The target is a DUF3592 domain-containing protein from a Betaproteobacteria bacterium.

Target sequence: MKRLIPLMLLPWIGYAISGEITKQYWFDGEVERMGNETRFSTLMVTYQQTIDPNKRVNCTVFNKNGKTIAGASKRSSAYIAHLSFKLKDKYRYQQVEVACE

Starting nanobody, numbered sequentially along the chain: QVQLVESGGGSVQAGGSLRLSCAASGSISDFNALAWFRQAPGKGREGVAVITVFGEYVDAVKGRFTISQDNAKNTLYLQMNSLKPEDTAMYYCAATEGSFDYDDLLDPGEYDYWGQGTQVTVSS

In silico complex, binder last:
Amino acid sequence: MKRLIPLMLLPWIGYAISGEITKQYWFDGEVERMGNETRFSTLMVTYQQTIDPNKRVNCTVFNKNGKTIAGASKRSSAYIAHLSFKLKDKYRYQQVEVACE
Amino acid sequence: QVQLVESGGGSVQAGGSLRLSCAASGSISDFNALAWFRQAPGKGREGVAVITVFGEYVDAVKGRFTISQDNAKNTLYLQMNSLKPEDTAMYYCAATEGSFDYDDLLDPGEYDYWGQGTQVTVSS
């Protein structure tokens, strides 16, 4: 259990084979102009791989406790899929994780 | 642009079965969630069954109703068994192309596209 190098420190070779999330960020949209009513934020995700230019990419969002909170599927164009998640604003202030396949 | 058309409604005796169909004008494999809702007179729309693009499903009617889809026919189904008079309602299919929130799958606000509905009447 000691001396094991975390996988995330390895070269890009692993990512070149399996695909990866290349962008993940919160987009502040026009929904917020309603003040403190129901507020949503959009989480933007870009997934890129090299195997199938039209791969259908499935992404799942998890909250800080590992609970699955949202999902989406999008067909790639030119090896790239752009997915967006309209999430309750509270998730912007927690560390969410995204897994795509 | 996307059109959903329900069929298969009708009158049936309590204890009977019906199978509802929902034909889509586009590919139903492009929807991230598909659902059946129902509305009895004087009531709001309530979720009955949901299937996600990941093959997960939610059943709000104690295992009596089964949602399924046939992607080749662009059709969503609701198999309704052991029908009771309280199941009498207008039934709607619904779909979303956007992301879905697992806590809100039975919420009509999650769905962007709706059919016109098909009436189910269950007599005693």

All structures and binding effects described here are predicted by computation, and none has been measured.

What happens when the binder's phenylalanine 100, in CDR3, is changed to tyrosine? The design scores below the starting nanobody, which remains the current lead. Phe100 lies against the target's Gly71, and their backbones share a hydrogen bond. Glycine has no side chain, so it leaves a flat patch of strand that suits an aromatic ring. Tyrosine's added hydroxyl may fit poorly there, although the model cannot place this design reliably enough to show it.

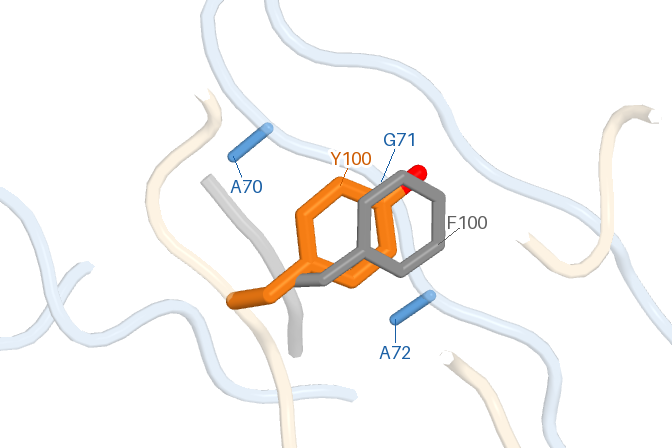
Phenylalanine 100 to tyrosine near the target's Ala70, Gly71 and Ala72, with the old side chain gray, the new one orange and target residues blue. Dashes in these pictures mark polar contacts in a single prediction; the description keeps to bonds found in a majority of the models.

How does a change of serine 99 to aspartate, also in CDR3, fare? It is far inferior by the score and is dropped. Ser99 rests against the target's Phe85 and hydrogen-bonds to the backbone of Lys86. The aspartate design has no dependable pose, but a charge is probably costly in a spot where a small, neutral side chain can sit beside a ring and still reach the backbone.

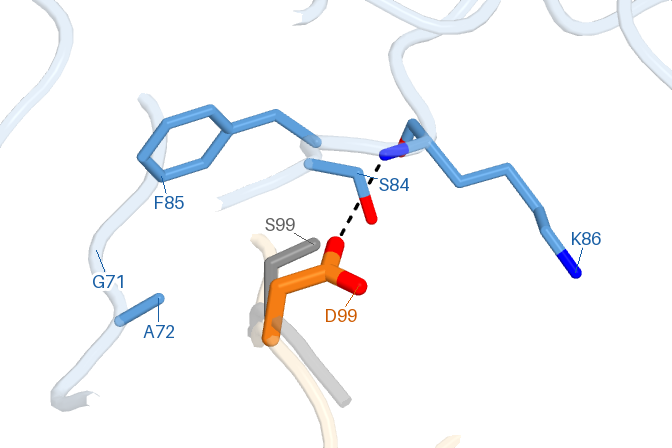
Serine 99 to aspartate, with the target's Ser84, Phe85 and Lys86.

What follows from changing aspartate 103 to tyrosine in CDR3? By the model, this design is less likely to bind than the current lead. Asp103 forms a salt bridge with the target's Lys67, which an uncharged tyrosine cannot do. Losing that attraction is a reasonable explanation, though the new complex is too uncertain to show where the ring goes.

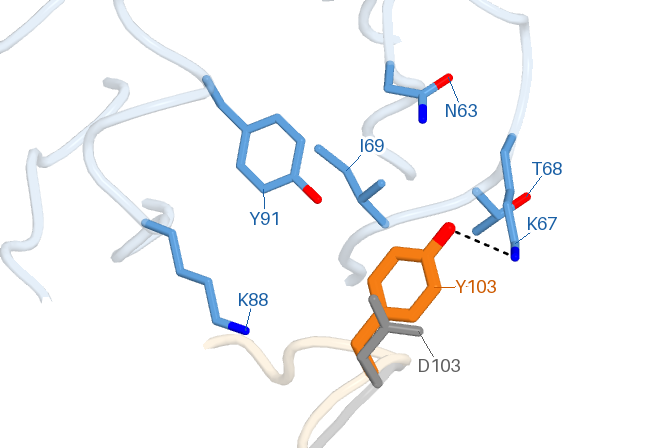
Aspartate 103 to tyrosine, with target residues including Lys67, Lys88 and Tyr91.

What is the effect of two replacements together, serine 29 to tyrosine in CDR1 and serine 99 to lysine in CDR3? The pair scores far below the current lead. Ser29 only grazes the target's Arg56, whereas Ser99 engages both Phe85 and the Lys86 backbone. No reliable pose emerges, and neither replacement can be blamed alone. Still, the result is consistent with the aspartate design: position 99 may have little tolerance for a larger, charged side chain.

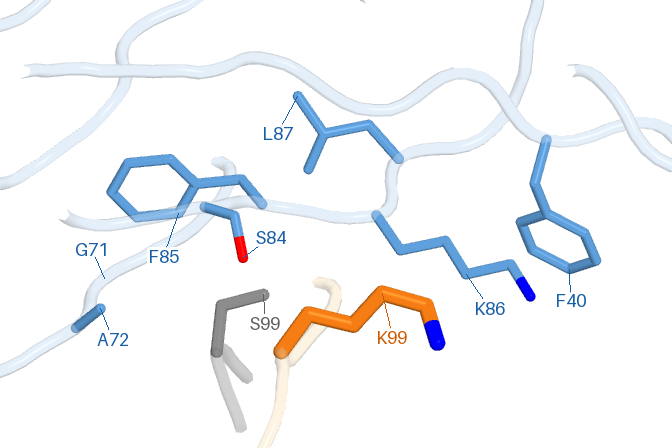
Serine 99 to lysine, with target residues including Phe85, Lys86 and Leu87.

Does it matter if threonine 96, in CDR3, is changed to histidine? The design is superior by the score and becomes the current lead, so His96 is carried forward. Neither side chain keeps up a contact with the target, and the contacts therefore do not explain the gain. Histidine might influence how the loop ahead of it is held.

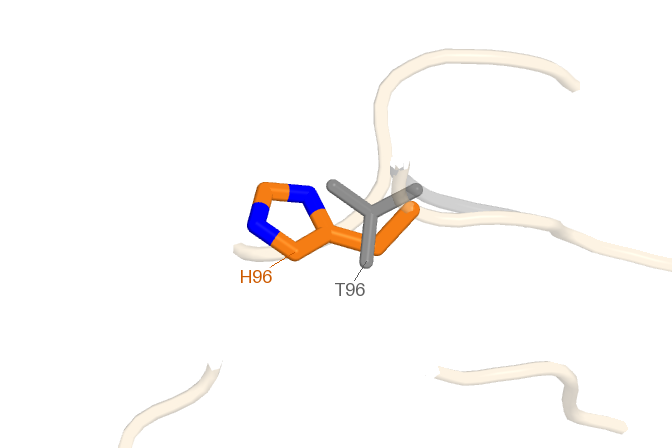
Threonine 96 to histidine, with the old binder laid onto the new pose and no target residue close enough to draw.

Where does a change of the binder's glutamate 56 to arginine, in CDR2, leave the design? It is much less likely to bind, by the model, and is set aside. Glu56 has no lasting contact with the target, and the arginine design cannot be placed with confidence, so no particular interaction accounts for this. One possibility is that giving up a negative charge weakens the general attraction to a target surface rich in lysine and arginine.

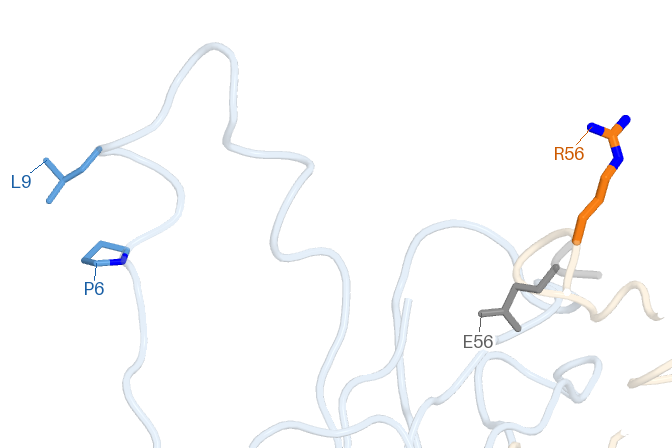
Glutamate 56 to arginine, with the target's Pro6 and Leu9.

What about leucine 106 to asparagine, further along CDR3? This design scores well below the current lead. Leu106 does not consistently touch the target, and the pose with asparagine is unresolved, leaving the contacts uninformative. A hydrophobic side chain can support a long loop by tucking against the nanobody itself, a job that polar asparagine would do poorly.

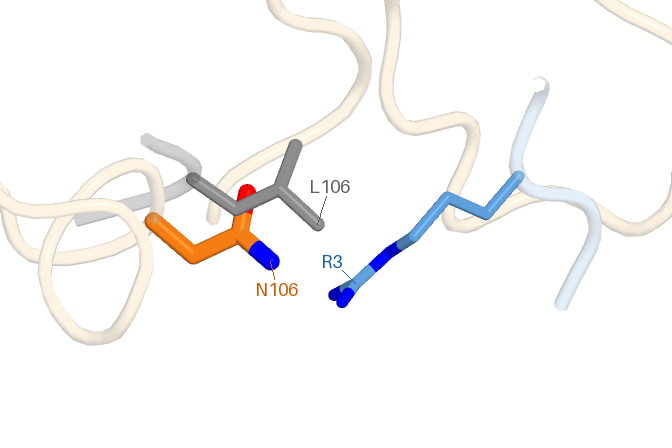
Leucine 106 to asparagine, with the target's Arg3.

How does serine 99 to aspartate fare when the binder also carries His96? It is again far inferior by the score, so the current lead keeps its serine. Ser99 still meets the target's Phe85 and the Lys86 backbone, while aspartate again yields no trustworthy pose. The same result in two backgrounds suggests a local mismatch: the positive side chain of Lys86 does not make every nearby position suitable for an acid.

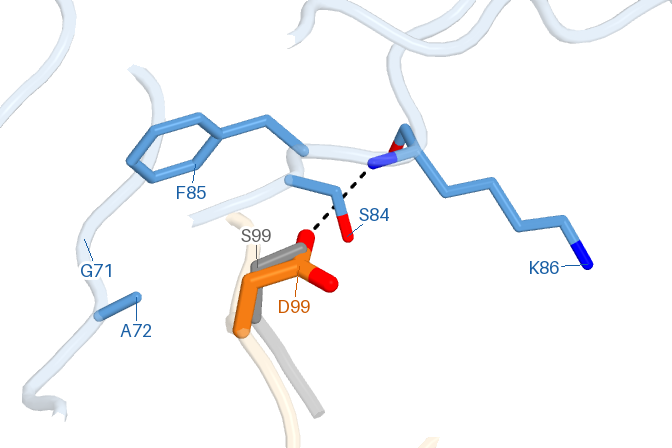
Serine 99 to aspartate in the His96 binder, with the target's Ser84, Phe85 and Lys86.

What does changing asparagine 32 to serine do in CDR1? The model rates the design much less likely to bind than the current lead. Asn32 fits against the target's Ala72 and makes a hydrogen bond to the backbone of Ser73. Serine is also polar, but it is shorter and may be unable to do both jobs. That remains an inference, since the position of the altered binder is uncertain.

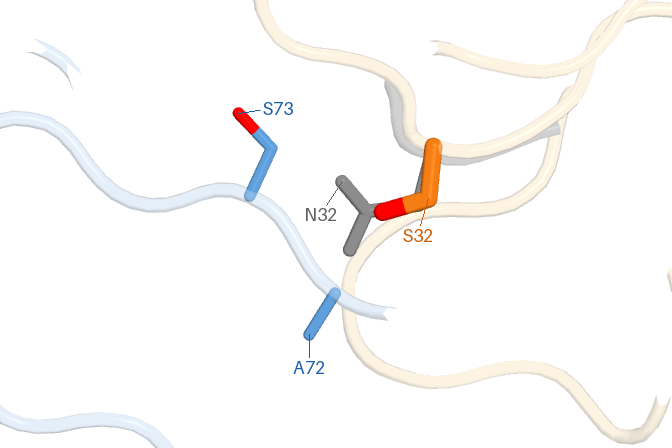
Asparagine 32 to serine, with the target's Ala72 and Ser73.

What happens with glutamate 56 to serine in the binder's CDR2? The design falls far below the current lead in score. There is no stable Glu56 contact to lose and no convincing new pose to inspect. Small, neutral serine and long, positive arginine both fare badly, which suggests that glutamate itself contributes something, perhaps through overall charge or the shape of CDR2.

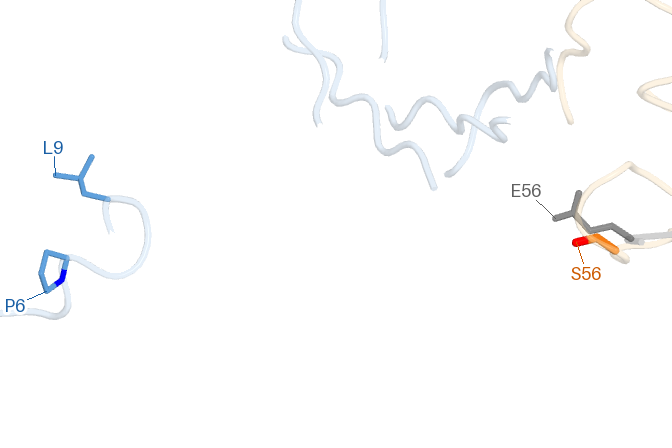
Glutamate 56 to serine, with the target's Pro6 and Leu9.

How does the design respond to leucine 106 to glycine? It is inferior by the score, though less severely than with asparagine, and Leu106 stays. Neither leucine nor glycine holds a contact with the target, so the cause is not visible at the interface. Both replacements at this position remove a hydrophobic side chain, in keeping with a possible role for leucine in supporting CDR3.

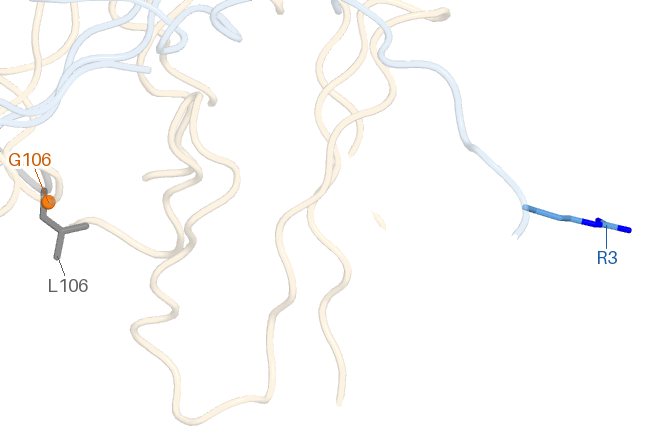
Leucine 106 to glycine, with the target's Arg3.

What comes of changing aspartate 101 to asparagine in CDR3? The design scores far above the current lead and takes its place, carrying both His96 and Asn101. In the starting nanobody Asp101 forms a salt bridge with the target's Lys88, but in the His96 binder it merely brushes Ile69, Ala70 and Lys88. Asn101 makes a hydrogen bond to the backbone of Lys86. Asparagine is about the size of aspartate, yet its amide can donate a hydrogen bond as well as accept one. The gain plausibly comes from trading a poorly used charge for a group suited to the target's backbone.

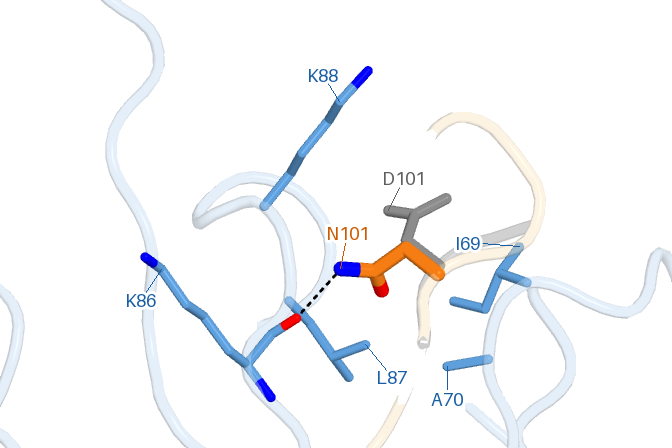
Aspartate 101 to asparagine, with the target's Ile69, Ala70, Lys86, Leu87 and Lys88.

What is the result of phenylalanine 54 to histidine in CDR2? By the model, the design is far less likely to bind, and it is not kept. Phe54 spreads across the target's Asn58, Gly71 and Ala72. His54 retains the contact with Asn58 and adds a hydrogen bond to the backbone of Cys59, but loses Gly71 and Ala72. The new bond apparently cannot make up for the cover that a larger, nonpolar ring gives these two small residues.

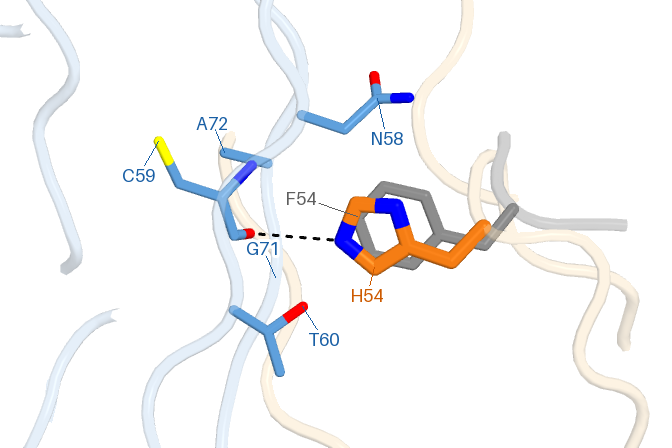
Phenylalanine 54 to histidine, with the target's Asn58, Cys59, Gly71 and Ala72.

How do tyrosine 57 to serine in CDR2 and aspartate 107 to proline in CDR3 fare together? The design is superior by the score, and both replacements join the new current lead. Neither position has a persistent target contact before or after. Elsewhere, however, the binder's Glu110 gains a salt bridge with the target's Lys86. Proline restricts backbone motion and could help position that stretch of CDR3, but the two replacements are not tested separately, so neither can take the credit.

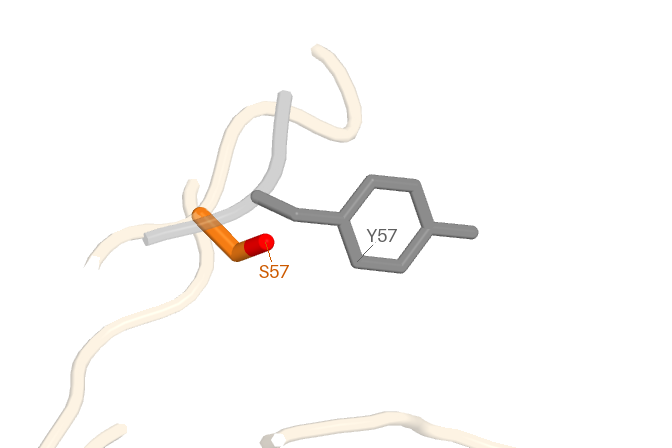
Tyrosine 57 to serine, with no target residue close enough to draw.

What does phenylalanine 100 to leucine bring? The design scores far below the current lead and is discarded. Leu100 preserves both the backbone hydrogen bond and the packing with the target's Gly71, yet the salt bridge between the binder's Glu110 and the target's Lys86 disappears. A branched side chain may seat the loop differently from a flat ring. Since tyrosine also scores lower, this site seems to prefer a ring without a polar tip.

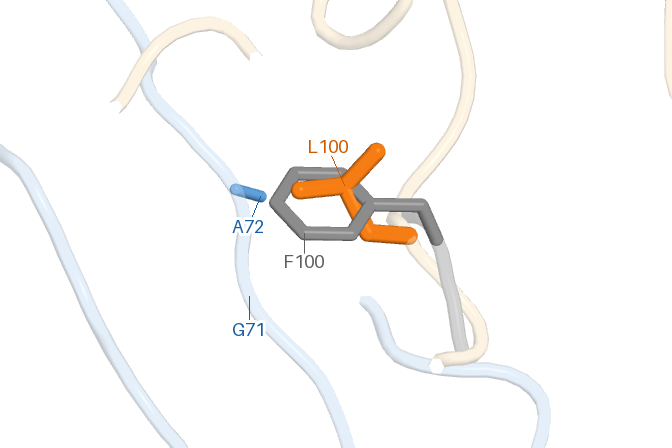
Phenylalanine 100 to leucine, with the target's Gly71 and Ala72.

What is the effect of aspartate 103 to glycine? This design is much less likely to bind, by the model, and the current lead stands. Asp103 by now forms its salt bridge with the target's Lys88, while Gly103 makes no regular contact at all. Glycine may also loosen the loop, but the simplest reading of both this and the tyrosine design is that position 103 needs a negative charge to meet a nearby lysine.

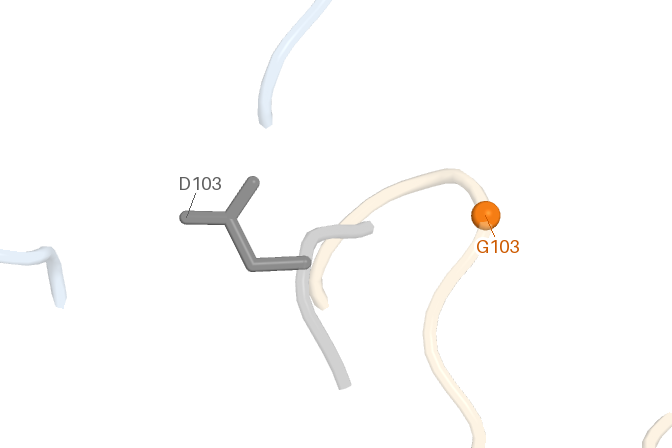
Aspartate 103 to glycine, with the old binder laid onto the new pose and no target residue close enough to draw.

The best design overall combines tyrosine 57 to serine, threonine 96 to histidine, aspartate 101 to asparagine and aspartate 107 to proline. It scores far above the starting nanobody, and its interface is predicted with confidence.

Final sequence: QVQLVESGGGSVQAGGSLRLSCAASGSISDFNALAWFRQAPGKGREGVAVITVFGESVDAVKGRFTISQDNAKNTLYLQMNSLKPEDTAMYYCAAHEGSFNYDDLLPPGEYDYWGQGTQVTVSS

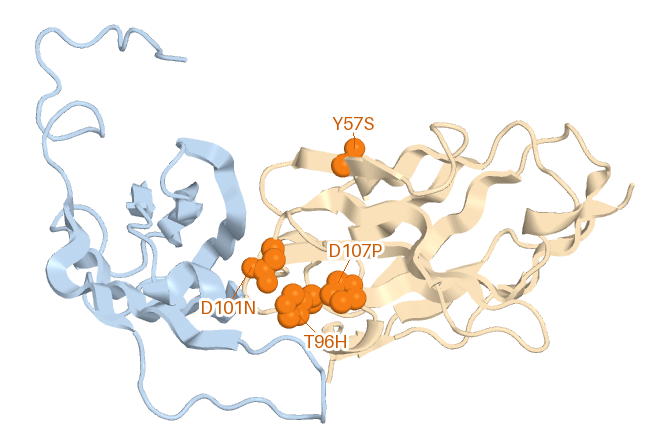
The whole final complex, with the target pale blue, the binder pale orange and the side chains that differ from the start shown as orange spheres.

The predictions favor a binder that lies along the target's strands and engages their backbone. In CDR3, Phe100 and Tyr102 pair backbone to backbone with the target's Gly71 and Ile69, and Tyr102 also covers Thr68, Ile69 and Ala70. Phenylalanine is preferred at binder positions 54 and 100, both against the target's Gly71, with Val53 resting on the target's Ser73. Neutral polar side chains of the right length suit the remaining backbone sites: the binder's Asn32 for Ser73, and its Ser99 and Asn101 for Lys86.

Acids are favored where they reach a positive partner, with the binder's Asp30, Asp103 and Glu110 meeting the target's Arg56, Lys88 and Lys86, respectively. Away from direct contact, the model prefers keeping the binder's Glu56, His96 and Leu106, along with Ser57 and Pro107 as a pair. It disfavors a charge at binder position 99, aspartate at 101, a shorter side chain at 32, the tested substitutes for either phenylalanine, and loss of the acid at 103.